# Reading an antibody interface on a DUF2794 protein

The surface this antibody Fv covers has three parts: a helix bearing leucines and a tyrosine, strands that mix aspartates with hydrophobic side chains, and a polar loop. It belongs to a DUF2794 domain-containing protein from Hyphomicrobiales.

Target: MGGGPQPPRQKPFVGFDRRELNTILNLYGRKVASGEWRDYAMDFLKDRALFSIYKRASERPLYVIEKNPRLRNRQGQYMVTIEDGRVLKRGHELDTVLRVLELAVVR

Starting design: VH: QVQLQQSGPRLVRPSQTLSLTCAISGDSISNYEQWWSWIRQSPSRGLEWLGRTQHYLIQLNDYAVSVKSRITVNPDTSRNQFTLQLNSVTPEDTALYYCARIVKSRSKRRSRYFDYWGQGTLVTVSS VL: QSALTQPASVSGSPGQSITISCTGTSSDIGEDTPINWYQQHPDKAPKVLLYENSKRASGVSSRFSGSKSGNTASLTISGLQAEDQADYHCSSRDADNRTVFGGGTKLTVL

This is the structural model for those sequences.
Amino acid sequence: MGGGPQPPRQKPFVGFDRRELNTILNLYGRKVASGEWRDYAMDFLKDRALFSIYKRASERPLYVIEKNPRLRNRQGQYMVTIEDGRVLKRGHELDTVLRVLELAVVR
Amino acid sequence: QVQLQQSGPRLVRPSQTLSLTCAISGDSISNYEQWWSWIRQSPSRGLEWLGRTQHYLIQLNDYAVSVKSRITVNPDTSRNQFTLQLNSVTPEDTALYYCARIVKSRSKRRSRYFDYWGQGTLVTVSS
Amino acid sequence: QSALTQPASVSGSPGQSITISCTGTSSDIGEDTPINWYQQHPDKAPKVLLYENSKRASGVSSRFSGSKSGNTASLTISGLQAEDQADYHCSSRDADNRTVFGGGTKLTVL
Repeated sequence: MGGGPQPPRQKPFVGFDRRELNTILNLYGRKVASGEWRDYAMDFLKDRALFSIYKRASERPLYVIEKNPRLRNRQGQYMVTIEDGRVLKRGHELDTVLRVLELAVVR
Repeated sequence: QVQLQQSGPRLVRPSQTLSLTCAISGDSISNYEQWWSWIRQSPSRGLEWLGRTQHYLIQLNDYAVSVKSRITVNPDTSRNQFTLQLNSVTPEDTALYYCARIVKSRSKRRSRYFDYWGQGTLVTVSS
Repeated sequence: QSALTQPASVSGSPGQSITISCTGTSSDIGEDTPINWYQQHPDKAPKVLLYENSKRASGVSSRFSGSKSGNTASLTISGLQAEDQADYHCSSRDADNRTVFGGGTKLTVL
């Protein structure tokens, strides 16, 4: 779990697959290069995977990217929330959902 | 188990580039969430973190402000190693250089520490 | 100059307890910022003792304990032994989430 390769196959933790991670990390890399983001953390939970984005040393993330497969047939399995808990974007396509972060300005 | 083995020249002339290599055994440089770092130590400054790199799918780097304009840290996934390049050195860059692995604590997402260190390389910058 | 302040030296006799402090500015060390401690014997690389303020690394004796209050962290060594004679370094992150080290503390066992 967390910190290692994909979770072992015997336990159904939700993770990001290779395409999802490549998409997220390419965005993350551009934002780190510009100085907007400083750190990240990933969590693989029973029902969802989280990619948390940080600017400061605080434990409060600036943004959280979430994958919840149980919502894939509803409003979509991908979601981005901001620091105050508001949902910025939800949808079925990771690239589309993450576009909200491409245009976001960190204050 | 995990071992970090350093190599590189120990004498560098002013204005040249300091280059060091850290070879990893017992782990892979490409493991996600692990970072690989260079740290130096001198009597006047103590331990000084220089920078870190991660290369899971793409390369990510983070550098100390004091050296940001002169430093490059690169992973070499084919050789399972990473390098330090520090340009335009002066005698103030004379130090004992360490590489180290950064790992994340399972209990706090923001908690990271250096669990394995290389043996150290004393680099002297002198004419 | 270090963003984290440690005493340059401390001393104690075998069997005693000693405490090494690590103090940052409020902008560099907050309540949520974890502190790590490293032990370094002469001519050796540092070795992690404590992470997350108080958690012991694998193989570290329970004689080593840590705490943090406000912007000051403490490493306490109880039952001091000759082998504890070493340099001790604290580490944290600055306001921009970059690693910083304290200046180090030389512990002498009398």

Structures and binding changes alike come from a model's prediction of each interface, not from measurement. H: and L: mark the antibody's heavy and light chains, target residues have no prefix, and numbering is sequential along each chain. Each variant is compared with the baseline, the best design so far.

## CDR-H3 and the acidic strand

Problem: H:Arg110 forms a salt bridge with Asp39, rests against Tyr54 and hydrogen-bonds to the backbone of Arg56, Ala57 and Ser58. What does H:Arg110→Pro do?

Solution: It is predicted to be tolerated, and the baseline stays. Proline only grazes Tyr54 and the loop, but the binder shifts and gains contacts with Tyr40 and Ala41, which may compensate.

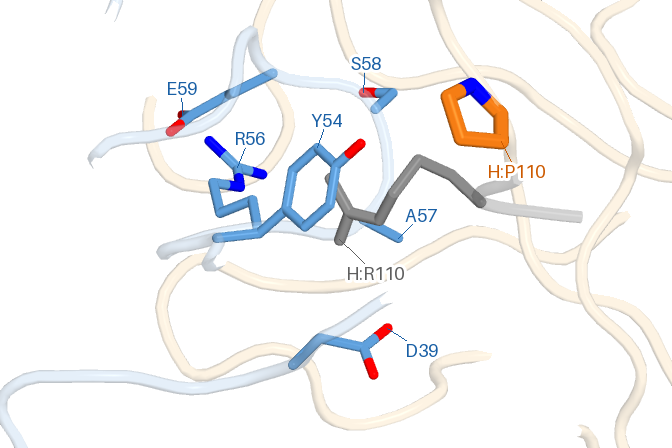
H:Arg110→Pro near Asp39 and Tyr54, with the old side chain gray, the new one orange and target residues blue. Each close-up shows one of several predicted models, with close polar atoms joined by dashes; the text follows the consensus of the predictions, so the two can differ.

Problem: H:Arg112 also pairs with Asp39, and hydrogen-bonds to the Tyr40 backbone. How does H:Arg112→Asn fare?

Solution: Predicted affinity falls. The model cannot place this variant reliably, so blaming the shorter, neutral side chain is a guess.

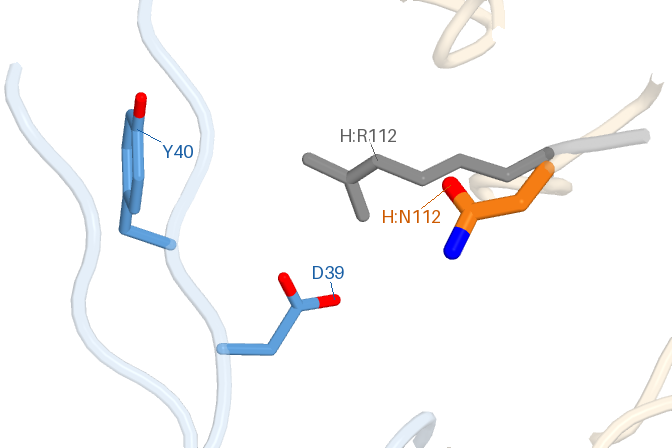
H:Arg112→Asn with Asp39 and Tyr40.

Problem: H:Lys104 just brushes Met42. What follows from H:Lys104→Arg?

Solution: Predicted affinity rises, and this becomes the baseline. Arginine hydrogen-bonds to the Met42 backbone and forms a salt bridge with Asp43, probably because its broad guanidinium group can span both.

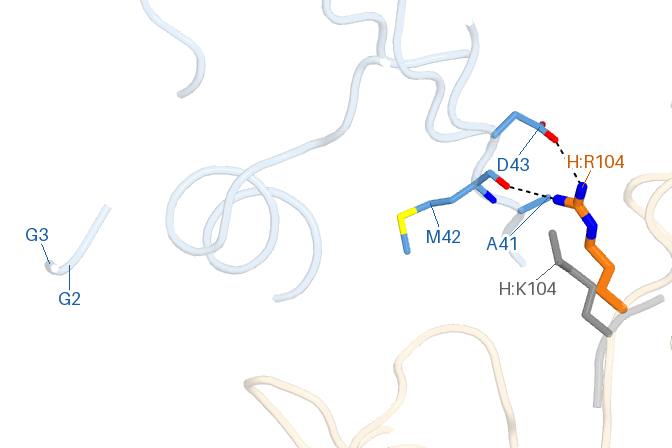
H:Lys104→Arg with Ala41, Met42 and Asp43.

## CDR-L3 and the heavy-chain loops

Problem: H:Arg109 touches Ala41 and pairs with Asp43, while L:Asn97 hydrogen-bonds to Asp39. What about H:Arg109→Tyr with L:Asn97→His?

Solution: The pair comes out behind in the prediction. In a shifted pose, tyrosine meets Glu59 and histidine lies against Arg38, Arg56 and Ala57. H:Arg110 also loses Asp39, so missing salt bridges may be the cost, though neither mutation can be singled out.

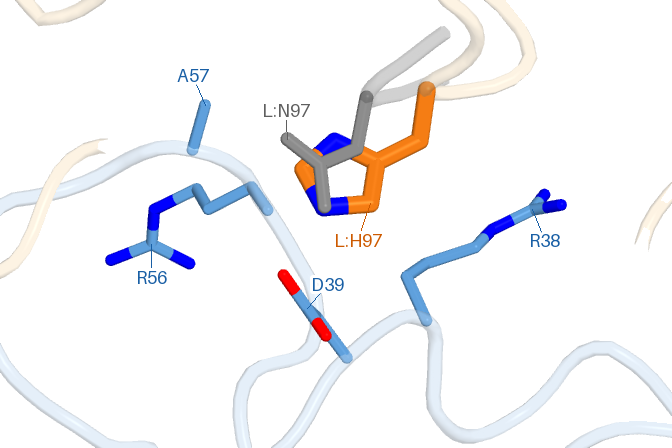
L:Asn97→His with Arg38, Asp39, Arg56 and Ala57.

Problem: H:Arg52 pairs with Asp39, and H:Tyr56 leans on Leu21. What happens with H:Arg52→His and H:Tyr56→Gln?

Solution: Together they are predicted to destabilize the complex. Neither new residue keeps a steady contact, and the binder moves. Giving up both a charge pair and hydrophobic packing is the likely reason.

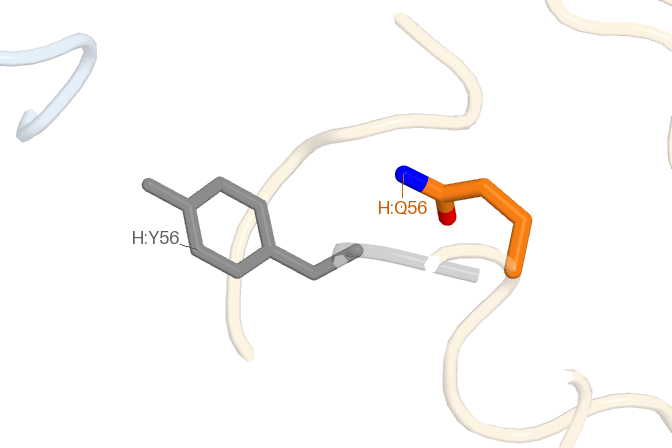
H:Tyr56→Gln, with the old binder laid onto the new pose.

Problem: H:Arg112 holds Asp39 and the Tyr40 backbone, and L:Asn97 also bonds to Asp39. Where do H:Arg112→Lys and L:Asn97→Tyr lead?

Solution: The combination is computed to be unfavorable. Lysine keeps the salt bridge but drops the backbone bond. Tyrosine makes broad contact with the target loop, while H:Arg110 loses some of its own contacts, suggesting competition for space. Either mutation could be responsible.

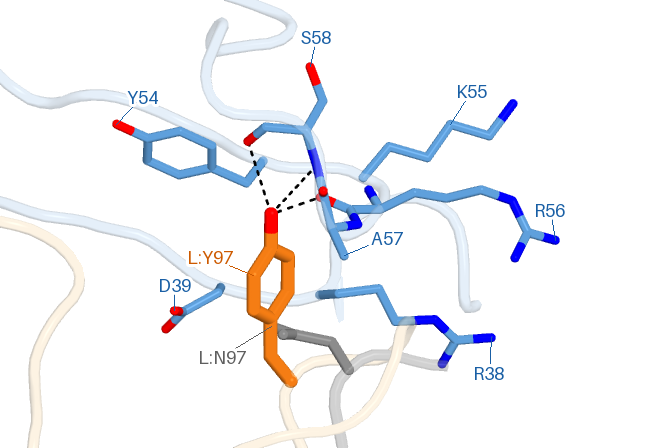
L:Asn97→Tyr with Arg38, Asp39 and Tyr54 through Ser58.

Problem: L:Ala95 has no lasting contact with the target. Does L:Ala95→Glu change anything?

Solution: Predicted affinity holds level, and the baseline stays. Glutamate only skims Lys55 and Arg56, apparently too loosely for the opposite charges to matter.

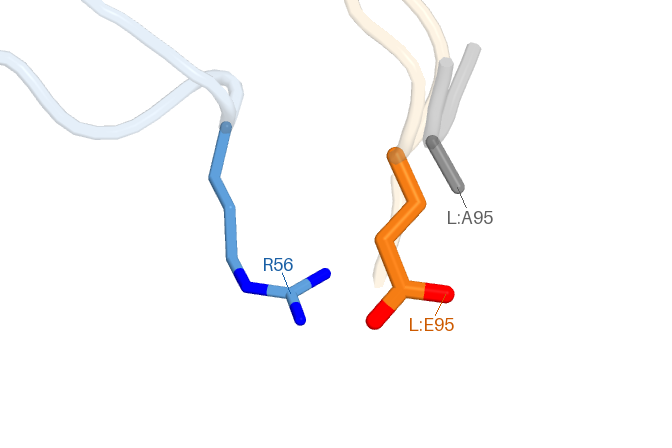
L:Ala95→Glu with Arg56.

Problem: H:Gln54 hydrogen-bonds to Tyr40, and H:Arg109 engages Ala41 and Asp43. How do H:Gln54→Met and H:Arg109→Ile compare?

Solution: They are predicted to be tolerated, but are not carried forward. Methionine grazes Leu25 and Tyr40, and isoleucine sits against Ala57 and Glu59. As the pose shifts, H:Arg104 takes Asp39 and H:Arg110 takes Asp43, an exchange that may compensate by keeping both acids paired.

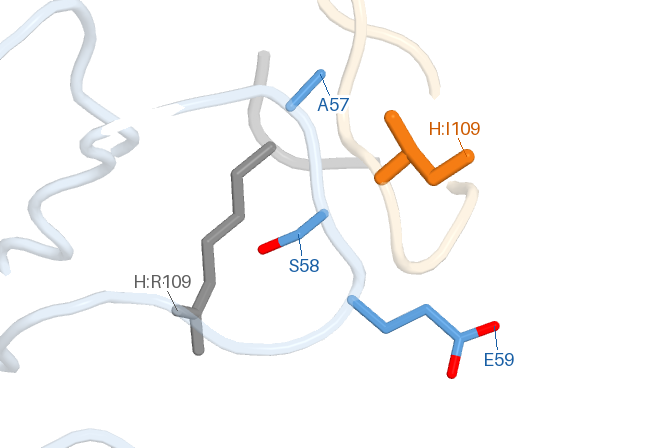
H:Arg109→Ile with Ala57, Ser58 and Glu59, the old binder laid onto the new pose.

Problem: With H:Arg104 now present, H:Arg110 still spans Asp39, Tyr54 and the target loop. What does H:Arg110→Pro do here?

Solution: It comes out about even in the prediction and is not kept. Proline brushes Ala57 and Ser58, the binder shifts, and H:Arg109 loses Asp43. The contacts do not explain why this costs so little.

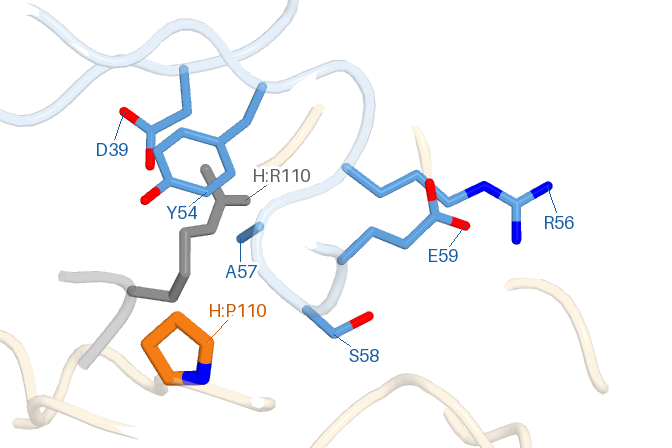
H:Arg110→Pro with Asp39, Tyr54 and Arg56 through Glu59.

Problem: H:Arg104 holds Met42 and Asp43, while H:Lys108 lies against Glu59. What comes of H:Arg104→Asn with H:Lys108→Tyr?

Solution: Predicted affinity falls sharply. Neither replacement engages the target steadily. Removing two positive charges from beside an acidic surface plausibly explains the drop, but their shares are unknown.

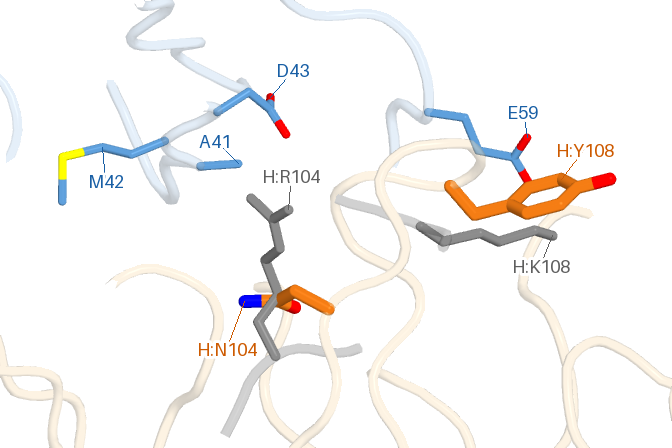
H:Arg104→Asn and H:Lys108→Tyr with Met42, Asp43 and Glu59.

## CDR-H1, CDR-H2 and the hydrophobic face

Problem: H:Tyr32 in CDR-H1 covers Met42 and Phe44. What is the effect of H:Tyr32→Pro?

Solution: The mutation is predicted to be damaging. Proline makes no stable contact, presumably lacking the aromatic ring's reach to this hydrophobic pair.

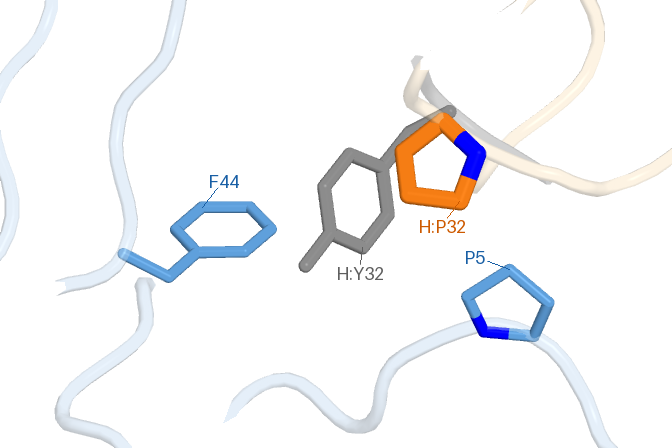
H:Tyr32→Pro with Pro5 and Phe44, the old binder laid onto the new pose.

Problem: H:Ile58 in CDR-H2 touches Leu25 on the helix, and L:Ala95 has no steady partner. What about H:Ile58→Val with L:Ala95→Glu?

Solution: Predicted affinity rises greatly, and both mutations enter the baseline. In a shifted pose, valine reaches Leu21 as well as Leu25, and H:Trp35 gains a hydrogen bond to Tyr40. Glutamate finds no steady partner and made no clear difference alone, which points to valine. One methylene fewer may let the loop settle more snugly against the helix.

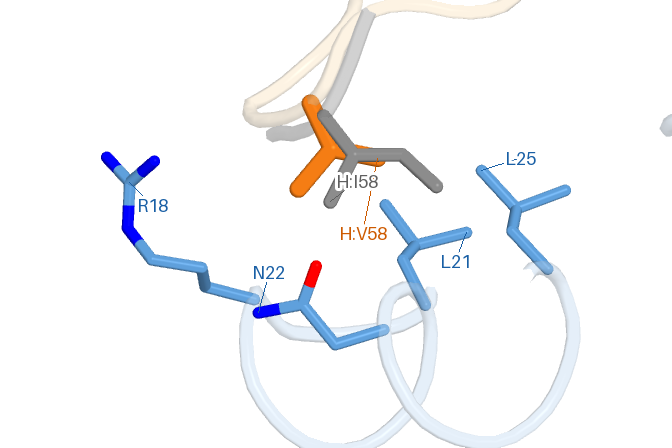
H:Ile58→Val with Leu21, Asn22 and Leu25, the old binder laid onto the new pose.

## Around the target's polar loop

Problem: L:Asn97 now rests against Asp39. How does L:Asn97→Phe fare?

Solution: It is computed to be neutral, so asparagine stays. The ring contacts Arg38, Asp39 and Lys55 through Ala57, while H:Leu60 loses Tyr28. Added contact with such a charged patch seems to bring little.

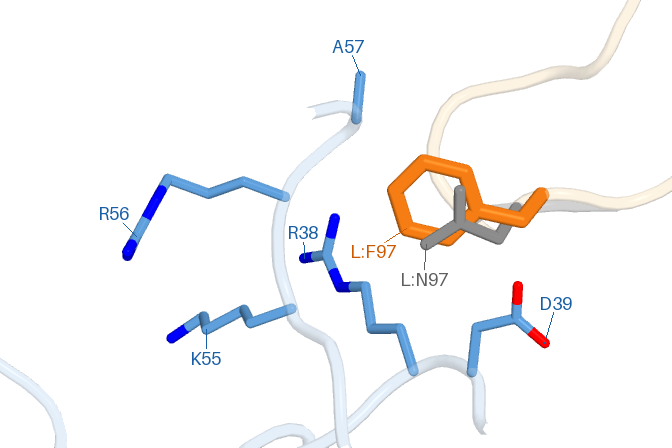
L:Asn97→Phe with Arg38, Asp39 and Lys55 through Ala57.

Problem: H:Lys108 still lies against Glu59. What does H:Lys108→Pro do?

Solution: It is predicted to destabilize the complex severely. Proline merely grazes Ser58, the pose changes, and H:Arg109 loses Ala41, Asp43 and Glu59. Besides removing a charge, proline's constrained backbone may reshape CDR-H3.

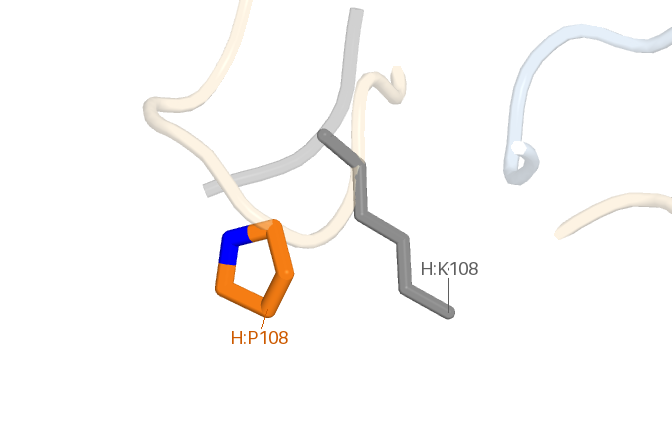
H:Lys108→Pro, with the old binder laid onto the new pose.

Problem: In this baseline, H:Arg110 pairs with Asp39, lies on Tyr54 and hydrogen-bonds along Arg56 through Glu59. What does H:Arg110→Pro do now?

Solution: It comes out far behind in the prediction. Proline hardly reaches Ala57 and Ser58, and as the binder shifts, H:Trp35 and H:Arg104 lose their hydrogen bonds to Tyr40 and Met42. Earlier baselines may have had equally good alternative poses, whereas this improved fit seems to depend on the arginine.

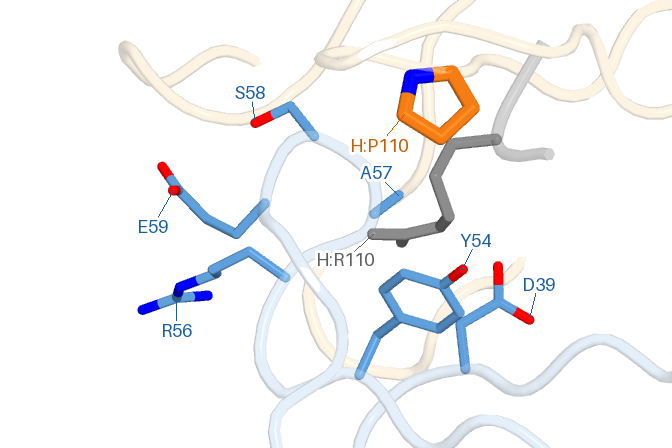
H:Arg110→Pro beside Asp39, Tyr54 and Arg56 through Glu59.

## Between helix and strand

Problem: H:Leu60 nestles against Leu25, Tyr28 and Tyr40. What does H:Leu60→Ile change?

Solution: Predicted affinity is about the same, and leucine stays. Isoleucine loses Tyr28 but keeps Leu25 and Tyr40, which apparently suffices.

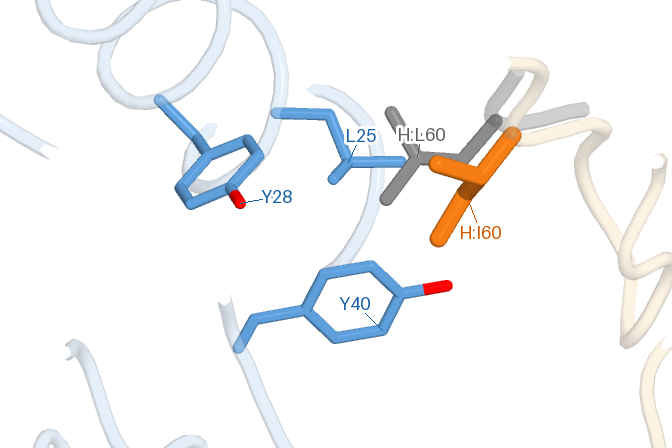
H:Leu60→Ile with Leu25, Tyr28 and Tyr40.

## The whole interface

The best design carries H:Ile58→Val, H:Lys104→Arg and L:Ala95→Glu. Its interface is modelled with confidence, and its predicted affinity is far above that of the start.

Final design: VH: QVQLQQSGPRLVRPSQTLSLTCAISGDSISNYEQWWSWIRQSPSRGLEWLGRTQHYLVQLNDYAVSVKSRITVNPDTSRNQFTLQLNSVTPEDTALYYCARIVRSRSKRRSRYFDYWGQGTLVTVSS VL: QSALTQPASVSGSPGQSITISCTGTSSDIGEDTPINWYQQHPDKAPKVLLYENSKRASGVSSRFSGSKSGNTASLTISGLQAEDQADYHCSSRDEDNRTVFGGGTKLTVL

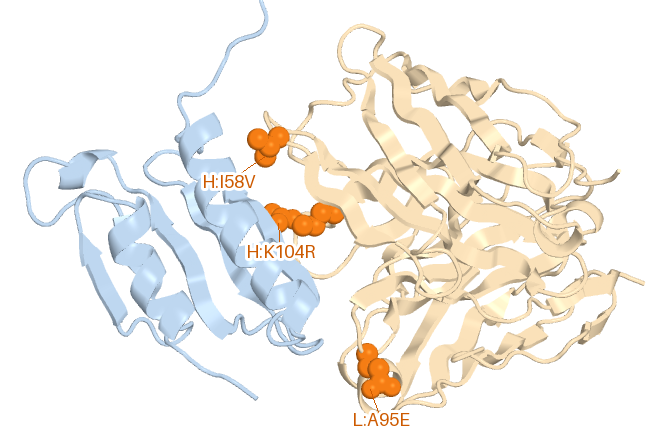
The final complex, with the target pale blue, the binder pale orange and the mutated side chains as orange spheres.

What does this target want? Along the acidic strand and polar loop, the predictions favor a positively charged CDR-H3: H:Arg104 at Asp43, H:Lys108 by Glu59, and H:Arg110 linking Asp39 to the loop backbone. H:Arg109 also pairs with Asp43, although one double mutant does without it.

On the hydrophobic face, they favor the aromatic H:Tyr32 over Met42 and Phe44, compact H:Val58 against Leu21 and Leu25, and leucine or isoleucine at H:60. H:Tyr56 and H:Leu57 add packing, while H:Trp35 and H:Gln54 hydrogen-bond to Tyr40.

The predictions give no reason to put a ring at L:97. They argue against proline at H:32, H:108 or H:110 and, less firmly, against replacing H:Arg112 or the H:Arg52 and H:Tyr56 pair. They also caution against assuming that a mutation tolerated on one baseline will be tolerated on the next.